Student: The target is a DUF3846 domain-containing protein from Eubacteriales, possibly just one domain of it: MMKNENTIKVLKIEPGKMPYEKEMVNDLEGIQAEVEGMFECVYLDNNCIAVVNEEGKLNGMELNRRIGNDIIAGPFFICGDSDDGEFISLTDEQMEVFASEFKDAPVFSGDEPEAQPRMIVTSFNY

The starting binder is a nanobody, numbered sequentially rather than by an antibody scheme: QVQLVESGGGLVQAEGSLRLSCLVSGDNVKLPSIGWYRQAPGKQREFVARIIGTSIIDYADSVRGRFTISKDNSKKTLYLQMGSLQPEDTAVYYCRLDGPYNYWGQGTQVTVSS

The predicted pose of the binder on its target:
């Protein structure tokens, strides 16, 4: 099958659970299955991407982890970012870094400002 | 800084076609994950189409088969070819680039008359 090598090694992070390494299918259906819906990409500094459910808070998914100044709801994964903009496998070093960073599943009260769905603000001024 | 500017909107008759463009400007900007959203009056913004990397493309069911997304990385431009347009496609169309946070354009109005 064309693109059968289209599996990549990622770090999967589910609410309330320790992160774990898995192989996932790197196509549209595979990605959407991992995050359980429509996804968006949060680009990280170290050539990695957090792929998250774009509507997780709107759909009432369980709060999972903080990334930057945001709280992510629902399952997500971390993969590598190639120079061409493709999703690629994490290196062993990258895997270790993020497994350690997300090791502990935090407890959220639900009252955090970052736990609320954000109102979309569109600026038409430049 | 990153800016997105949509163009190509306008008034078109039902069953007509339009091509939208989104020019992305900024130093060393790449287009790894970029797409189109739209918002009709009184409705929430909804997904239209997205392209990730070179080969992962998704469309909303309501536009599948009628709209085609493409991009030109050398021109830093995202396109949306819209065919078989219907009045229900009337909306402001927005370009969105994924990054450390989402970058949005100002939108371009598409109006489809019956």
């Amino acid at each position: 099958m064309m693109k059968n090598e289209n599996t990549i090694k990622v770090l999967k992070i589910e609410p309330g659970k320790m992160p774990y390494e898995k192989e996932m299918v790197n196509d549209l259906e595979g990605i959407q299955a991992e995050v359980e819906g429509m996804f968006e990409c949060v680009y990280l500094d170290n050539n990695c991407i957090a792929v998250v459910n774009e509507e997780g808070k709107l759909n009432g998914m369980e709060l999972n982890r903080r990334i930057g100044n945001d709280i992510i709801a629902g399952p997500f994964f971390i993969c590598g970012d190639s120079d061409d903009g493709e999703f690629i496998s994490l290196t062993d070093e990258q895997m270790e870094v993020f497994a350690s960073e997300f090791k502990d599943a935090p407890v959220f009260s639900g009252d955090e400002p970052e736990a609320q769905p954000r109102m979309i603000v569109t600026s038409f001024n430049y | 800084q990153v800016q997105l500017v949509e163009s190509g909107g306008g008034l078109v008759q039902a069953e007509g076609s339009l091509r939208l463009s989104c020019l992305v400007s900024g130093d060393n900007v790449k287009l790894p994950s970029i797409g189109w959203y739209r918002q009709a009056p009184g409705k929430q913004r909804e997904f239209v189409a997205r392209i990730i990397g070179t080969s992962i493309i998704d469309y909303a069911d309501s536009v599948r088969g009628r709209f085609t997304i493409s991009k030109d990385n050398s021109k830093k431009t995202l396109y949306l070819q819209m065919g078989s347009l219907q009045p229900e496609d009337t909306a402001v169309y927005y370009c969105r680039l994924d990054g450390p946070y989402n970058y949005w354009g100002q939108g371009t109005q598409v109006t489809v008359s019956s």

How does it sit?

Tutor: Every structure and binding effect here is inferred by computation, not observed. The nanobody's CDR3 hydrogen-bonds to the backbone of the target's strand at C41 and Y43. CDR2 covers target F39 and F87 and reaches helical L28 and Q32, while CDR1 touches Y43. Binder R50 and R96 form salt bridges with target E54, and the framework adds contacts.

Student: In CDR3, D98 hydrogen-bonds to the target's C41 backbone and rests against C41 and Y43. What does the replacement D98Y do?

Tutor: The mutant comes out behind in the prediction, with no reliable pose. The ring may be too bulky beside the strand.

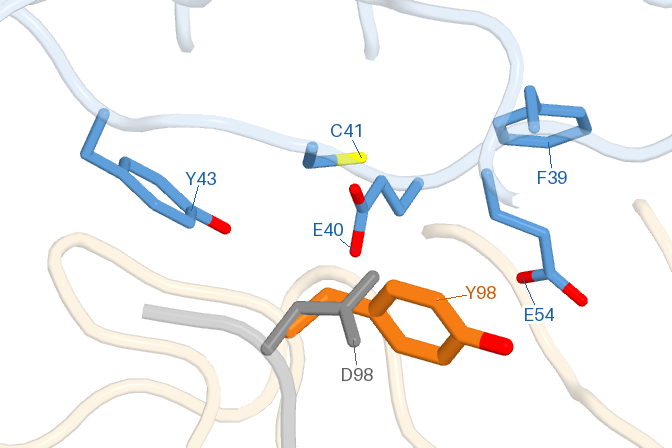
D98Y near target C41 and Y43, with old side chains gray, new ones orange and target residues blue. Throughout, dashed lines are the polar contacts of just the one model drawn; some don't hold up in repeat predictions, and the text doesn't count them.

Student: What about G99W with N102R? G99 pairs with the target's Y43 backbone, and N102 hydrogen-bonds to target E40.

Tutor: Predicted affinity increases greatly, making this the incumbent, the best design so far. W99 lies against Y43, binder P100 takes over the backbone bond, and R102 forms a salt bridge with E40. Charge pairing plausibly helps, but neither replacement is isolated.

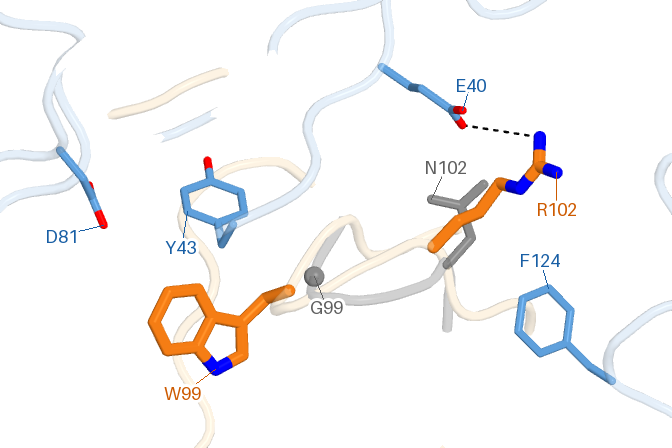
G99W and N102R near target E40 and Y43.

Student: S33 in CDR1 grazes target C41 and Y43, while D98 bonds to C41 and sits near E40. How do S33L and D98F fare?

Tutor: They come out far behind in the prediction, without a dependable pose. A ring at 98 again looks suspect, though leucine could also crowd the strand.

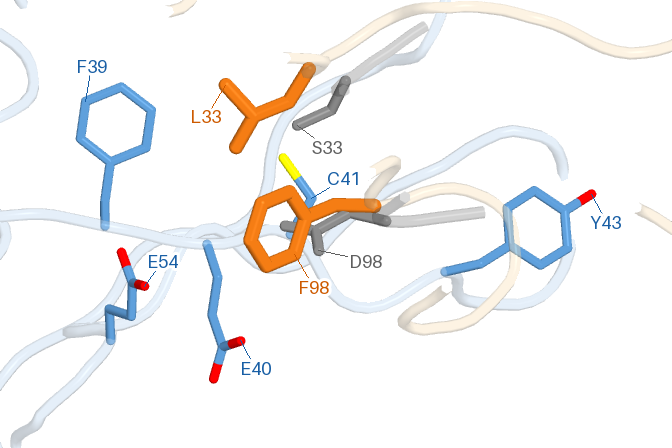
S33L and D98F near target E40, C41 and Y43.

Student: And T54K with W99I? Binder T54 in CDR2 hydrogen-bonds twice to target E86, and W99 touches Y43.

Tutor: Predicted affinity decreases sharply, and the placement is uncertain. Lysine's charge might suit E86, but its length may not reproduce threonine's close bonding. Isoleucine could also be responsible.

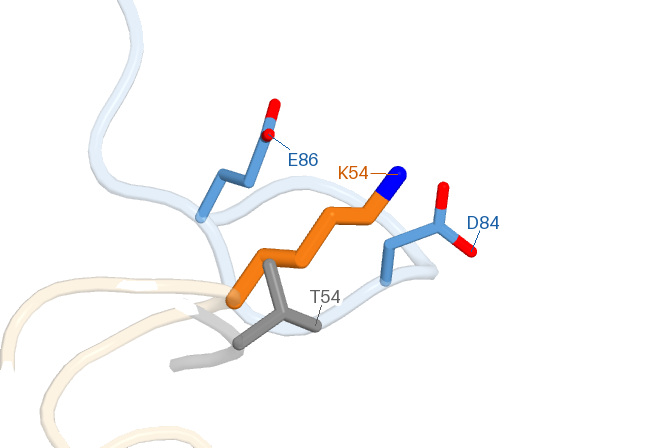
T54K near target D84 and E86.

Student: P100 bonds to the target's Y43 backbone, and R102 pairs with E40. Suppose they change through P100R and R102N?

Tutor: That is computed to be strongly unfavorable. Neither new residue keeps a stable contact, and the nanobody shifts, losing the bonds from its Y37 and R96 to target E54. Proline may have been holding the loop in shape.

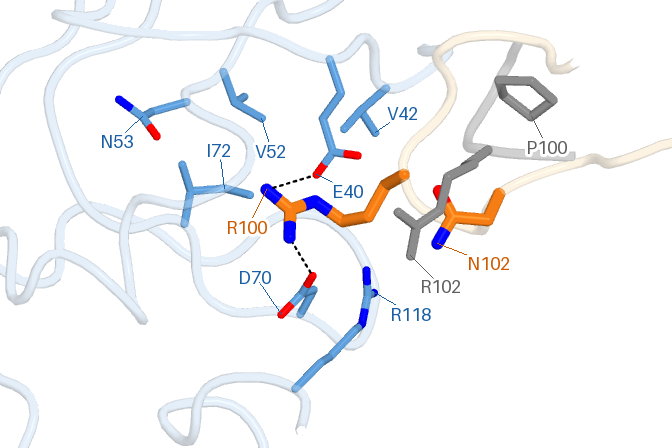
P100R and R102N near target E40 and V42, with the old binder overlaid on the new pose.

Student: What if D98T and R102L replace the partners of target C41 and E40?

Tutor: The mutant comes out far behind in the prediction, with no trustworthy pose. Threonine is small, so bulk may not be the only issue at 98, although R102L confounds the comparison.

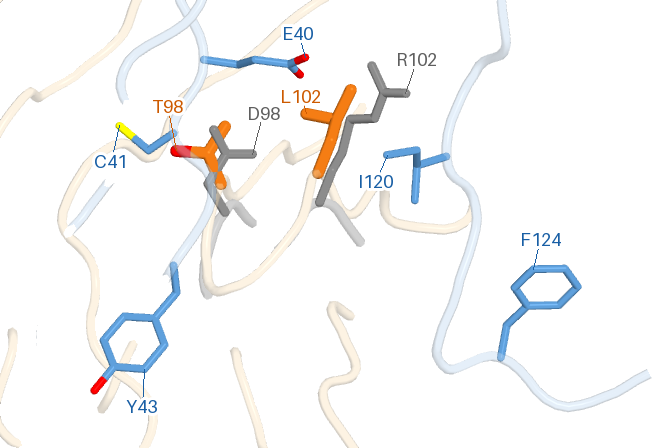
D98T and R102L near target E40 and C41.

Student: K30 in CDR1 has no lasting contact, and I52 in CDR2 rests on target F39 and F87. What follows from K30R and I52V?

Tutor: Predicted affinity increases, and this becomes the incumbent. R30 forms a salt bridge with target D81 and a hydrogen bond to the S82 backbone, while V52 keeps both aromatic contacts. Arginine's branched tip probably suits this acidic patch, though valine may contribute.

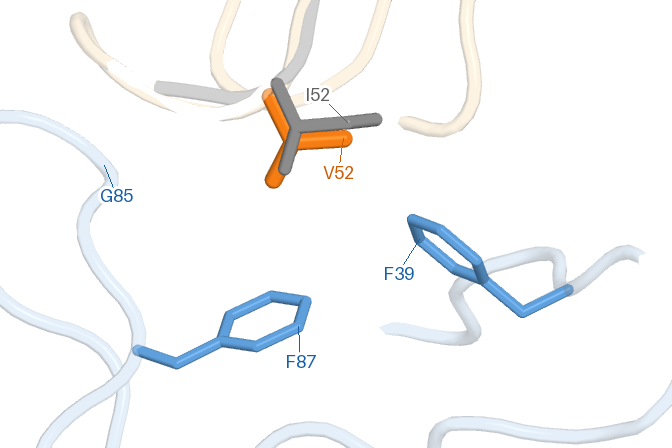
I52V near target F39 and F87.

Student: Then R30S, at the residue holding target D81 and S82?

Tutor: It is computed to be highly unfavorable, and no pose is convincing. Serine presumably cannot reach D81. That is only a partial explanation, since earlier designs dock with an unengaged lysine here.

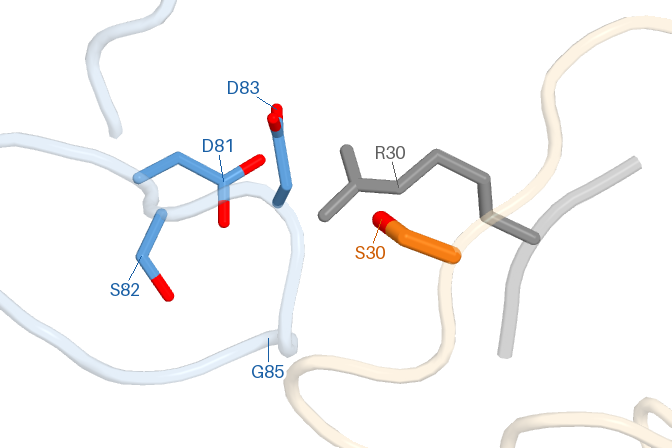
R30S near target D81 and S82.

Student: W99 leans on target Y43. What happens on restoring glycine with W99G?

Tutor: The mutant comes out ahead in the prediction and is the new incumbent. G99 regains its backbone bond to Y43, and D98 touches that residue again. Backbone pairing seems worth more than the large ring, which suggests that R102 drove the earlier joint gain.

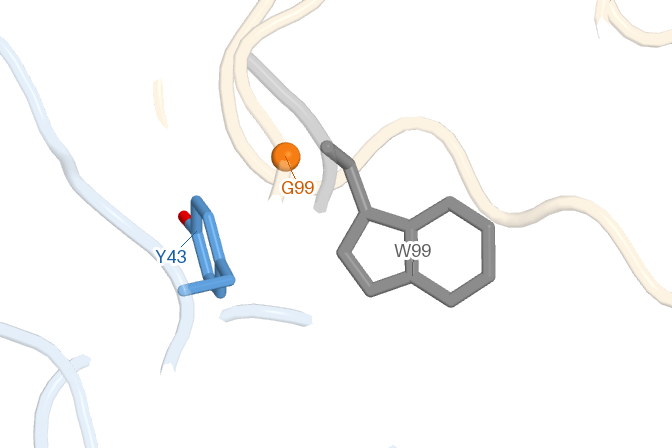
W99G near target Y43.

Student: How about T54N, at the residue doubly hydrogen-bonded to target E86?

Tutor: Predicted affinity is essentially unchanged, so the incumbent stays. Asparagine keeps both bonds, suggesting that either small polar residue serves.

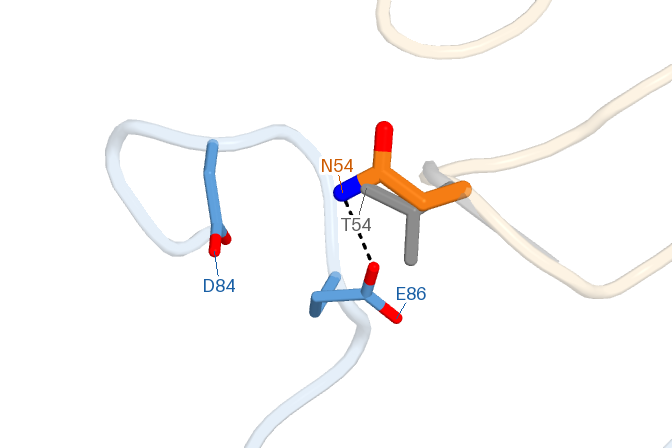
T54N near target D84 and E86.

Student: G99 holds the target's Y43 backbone and R102 its E40. What do G99K and R102D give?

Tutor: A large decrease in predicted affinity. K99 forms salt bridges with target E40 and D70 and backbone bonds with C41 and Y43, but approaches the positive R118. D102 makes no stable contact. Charge repulsion at either position may outweigh the added bonds.

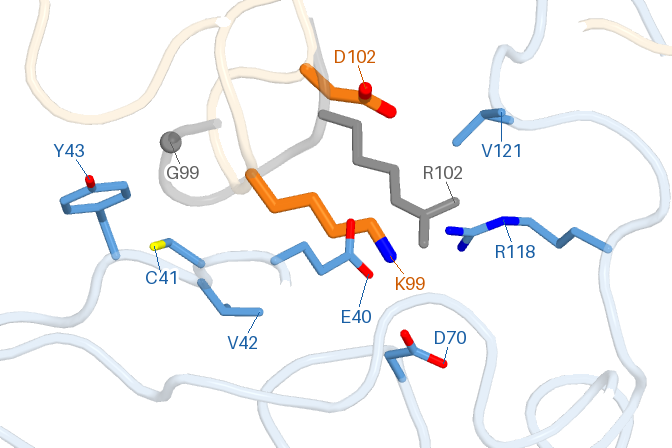
G99K and R102D near target E40, Y43, D70 and R118.

Student: And R30K with S33I? R30 engages target D81 and S82, and S33 now touches C41 and Y43.

Tutor: This pair comes out far behind in the prediction. K30 pairs with target D83 instead, I33 retains only C41, and the pose moves, separating binder Y37 from target E54. Isoleucine may pry at the strand while lysine forfeits arginine's anchor.

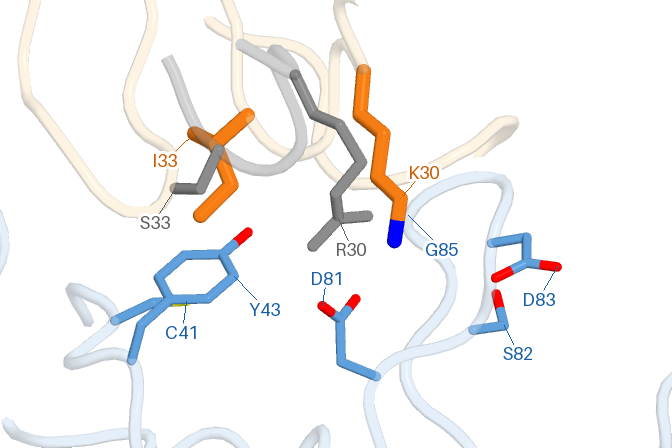
R30K and S33I near target C41, Y43, D81 and D83.

Student: V52 sits on target F39 and F87. What does the similarly shaped V52T do?

Tutor: Predicted affinity decreases steeply, with no credible pose. A hydroxyl probably fits poorly against two nonpolar rings.

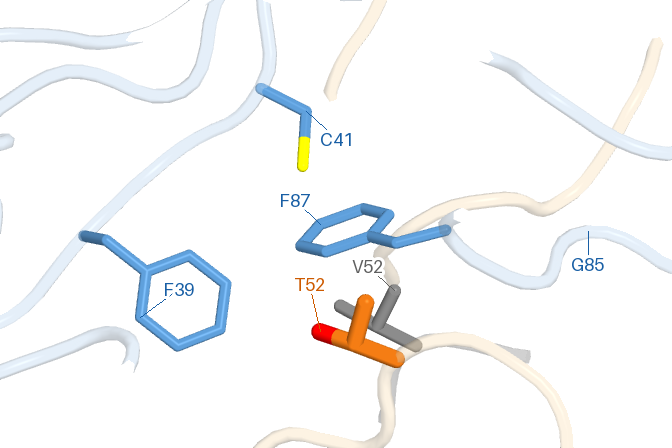
V52T near target F39 and F87.

Student: Binder P32 touches target Y43, and S33 touches both C41 and Y43. What about P32Y and S33Y?

Tutor: Together they are computed to be very unfavorable. Y32 bonds to the target's D83 backbone, and Y33 to that of G85 while reaching I49 and F87. However, binder I56 loses target I31 and F39, so the rings may gain contacts by unseating CDR2.

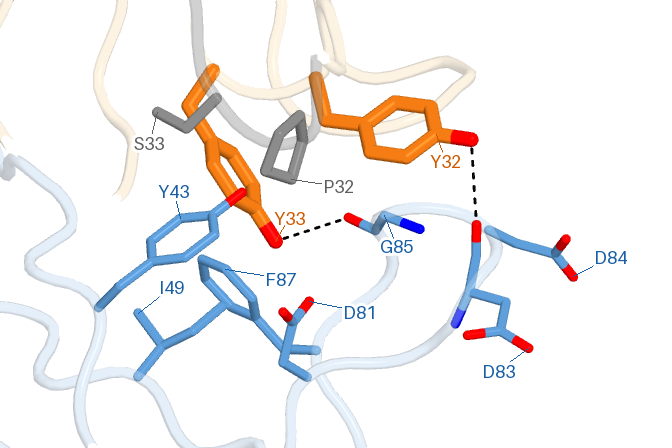
P32Y and S33Y near target Y43, D83, G85 and F87.

Student: D58 in CDR2 touches target L28 and hydrogen-bonds to Q32, while R102 pairs with E40. How do D58Y and R102Y compare?

Tutor: They come out far behind in the prediction, and the pose is unresolved. Either ring might crowd its site, and the two effects cannot be separated.

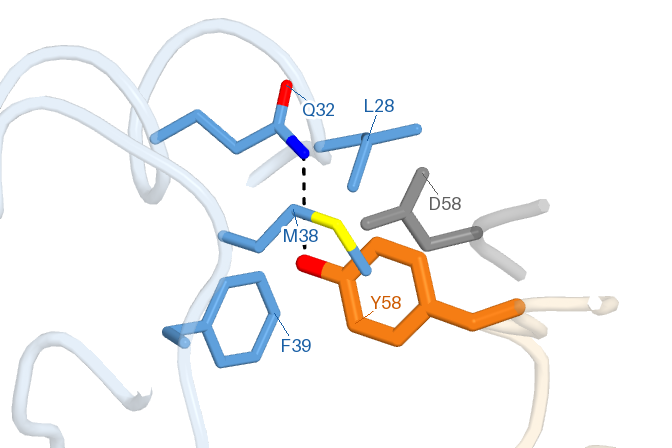
D58Y near target L28 and Q32.

Student: G53 in CDR2 only brushes target D84, G85 and E86. What does G53H do?

Tutor: Predicted affinity decreases greatly. Histidine bonds to the G85 and E86 backbone and touches F87, but binder T54 loses both bonds to E86. The added side chain seems to displace its neighbor.

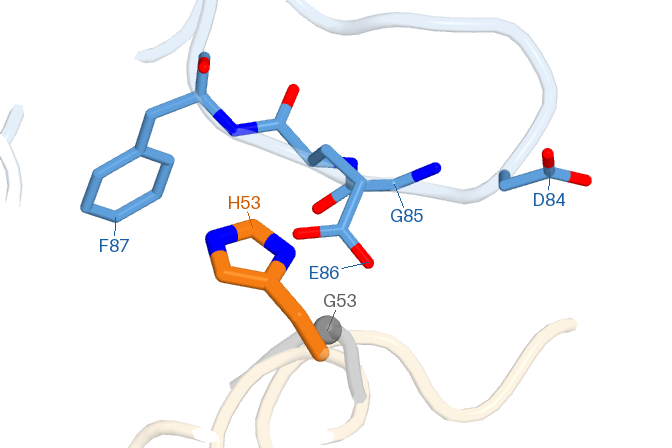
G53H near target G85, E86 and F87.

Student: And R102L alone, at the salt bridge to target E40?

Tutor: It comes out about level in the prediction, and the incumbent keeps R102. Leucine still lies against E40, so covering that residue may matter as much as charge. This also points toward D98T as the trouble in their earlier pairing.

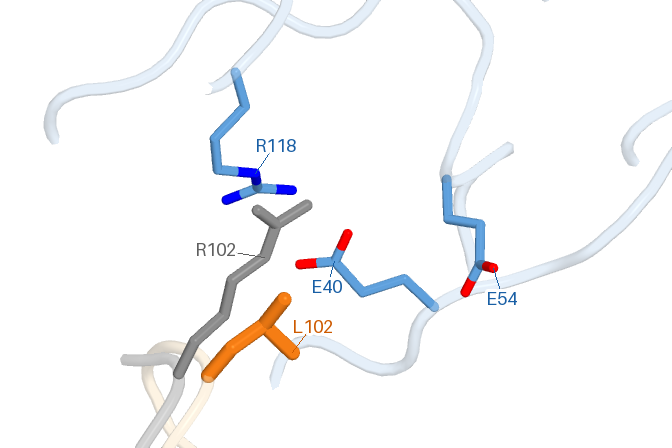
R102L near target E40, E54 and R118.

Student: What of G53D with Y101F? G53 skims target D84 to E86, and Y101 in CDR3 scarcely meets target N125.

Tutor: The mutant is computed to be strongly unfavorable. D53 presses on E86, F101 has no persistent contact, and binder T54 again loses its bonds. The echo of histidine suggests that 53 has little room, though Y101F is not isolated.

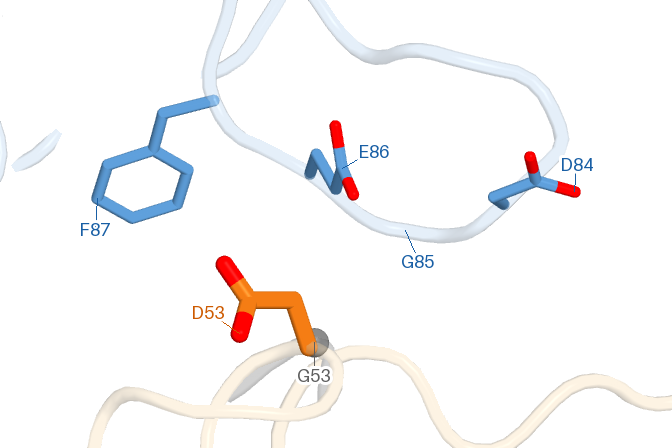
G53D near target D84 and E86.

Student: R30 holds target D81 and S82, and D58 meets L28 and Q32. What happens with R30A and D58V?

Tutor: Predicted affinity decreases sharply. A30 has no steady partner, V58 keeps only L28, and binder D98 loses target C41. Shortening 30 is a likely cause, as with serine, but the missing Q32 bond may add to it.

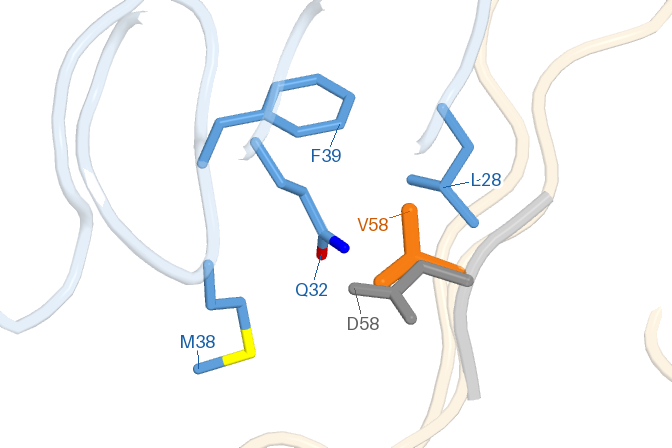
D58V near target L28 and Q32.

Student: Which design is best overall?

Tutor: The incumbent carrying K30R, I52V and N102R, with glycine back at 99. It comes out far ahead of the start in the prediction, with a confidently modelled interface: QVQLVESGGGLVQAEGSLRLSCLVSGDNVRLPSIGWYRQAPGKQREFVARIVGTSIIDYADSVRGRFTISKDNSKKTLYLQMGSLQPEDTAVYYCRLDGPYRYWGQGTQVTVSS

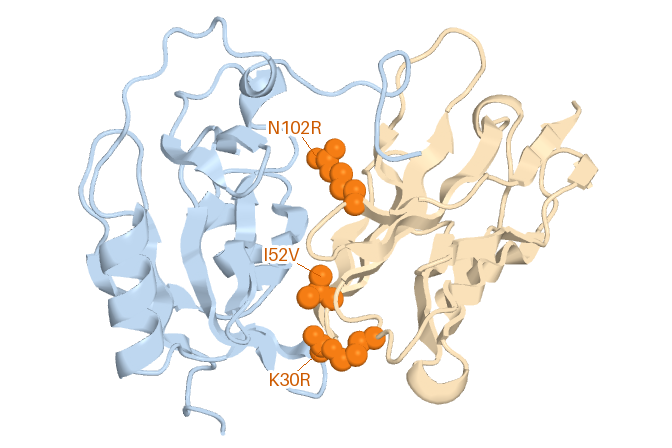
The final complex, with the target pale blue, the binder pale orange and side chains differing from the start as orange spheres.

Student: So what does this target want from a binder?

Tutor: The predictions favor close backbone pairing along its C41 to Y43 strand, with binder D98 and G99. They favor arginine at binder 30 for target D81 and S82, a compact nonpolar residue at 52 for F39 and F87, and glycine at 53 so that threonine or asparagine at 54 can bond to E86. Target E40 accepts arginine or leucine at 102. Binder R50 and R96 pair with target E54 in the best design, though no mutant tests them.

The predictions disfavor a short residue at 30, a hydroxyl at 52, a side chain at 53 and replacing D98. Bulk at 32 or 33 and changes at 58 also look risky, though they appear only in pairs. Extra contacts that disturb existing ones tend to lower predicted affinity.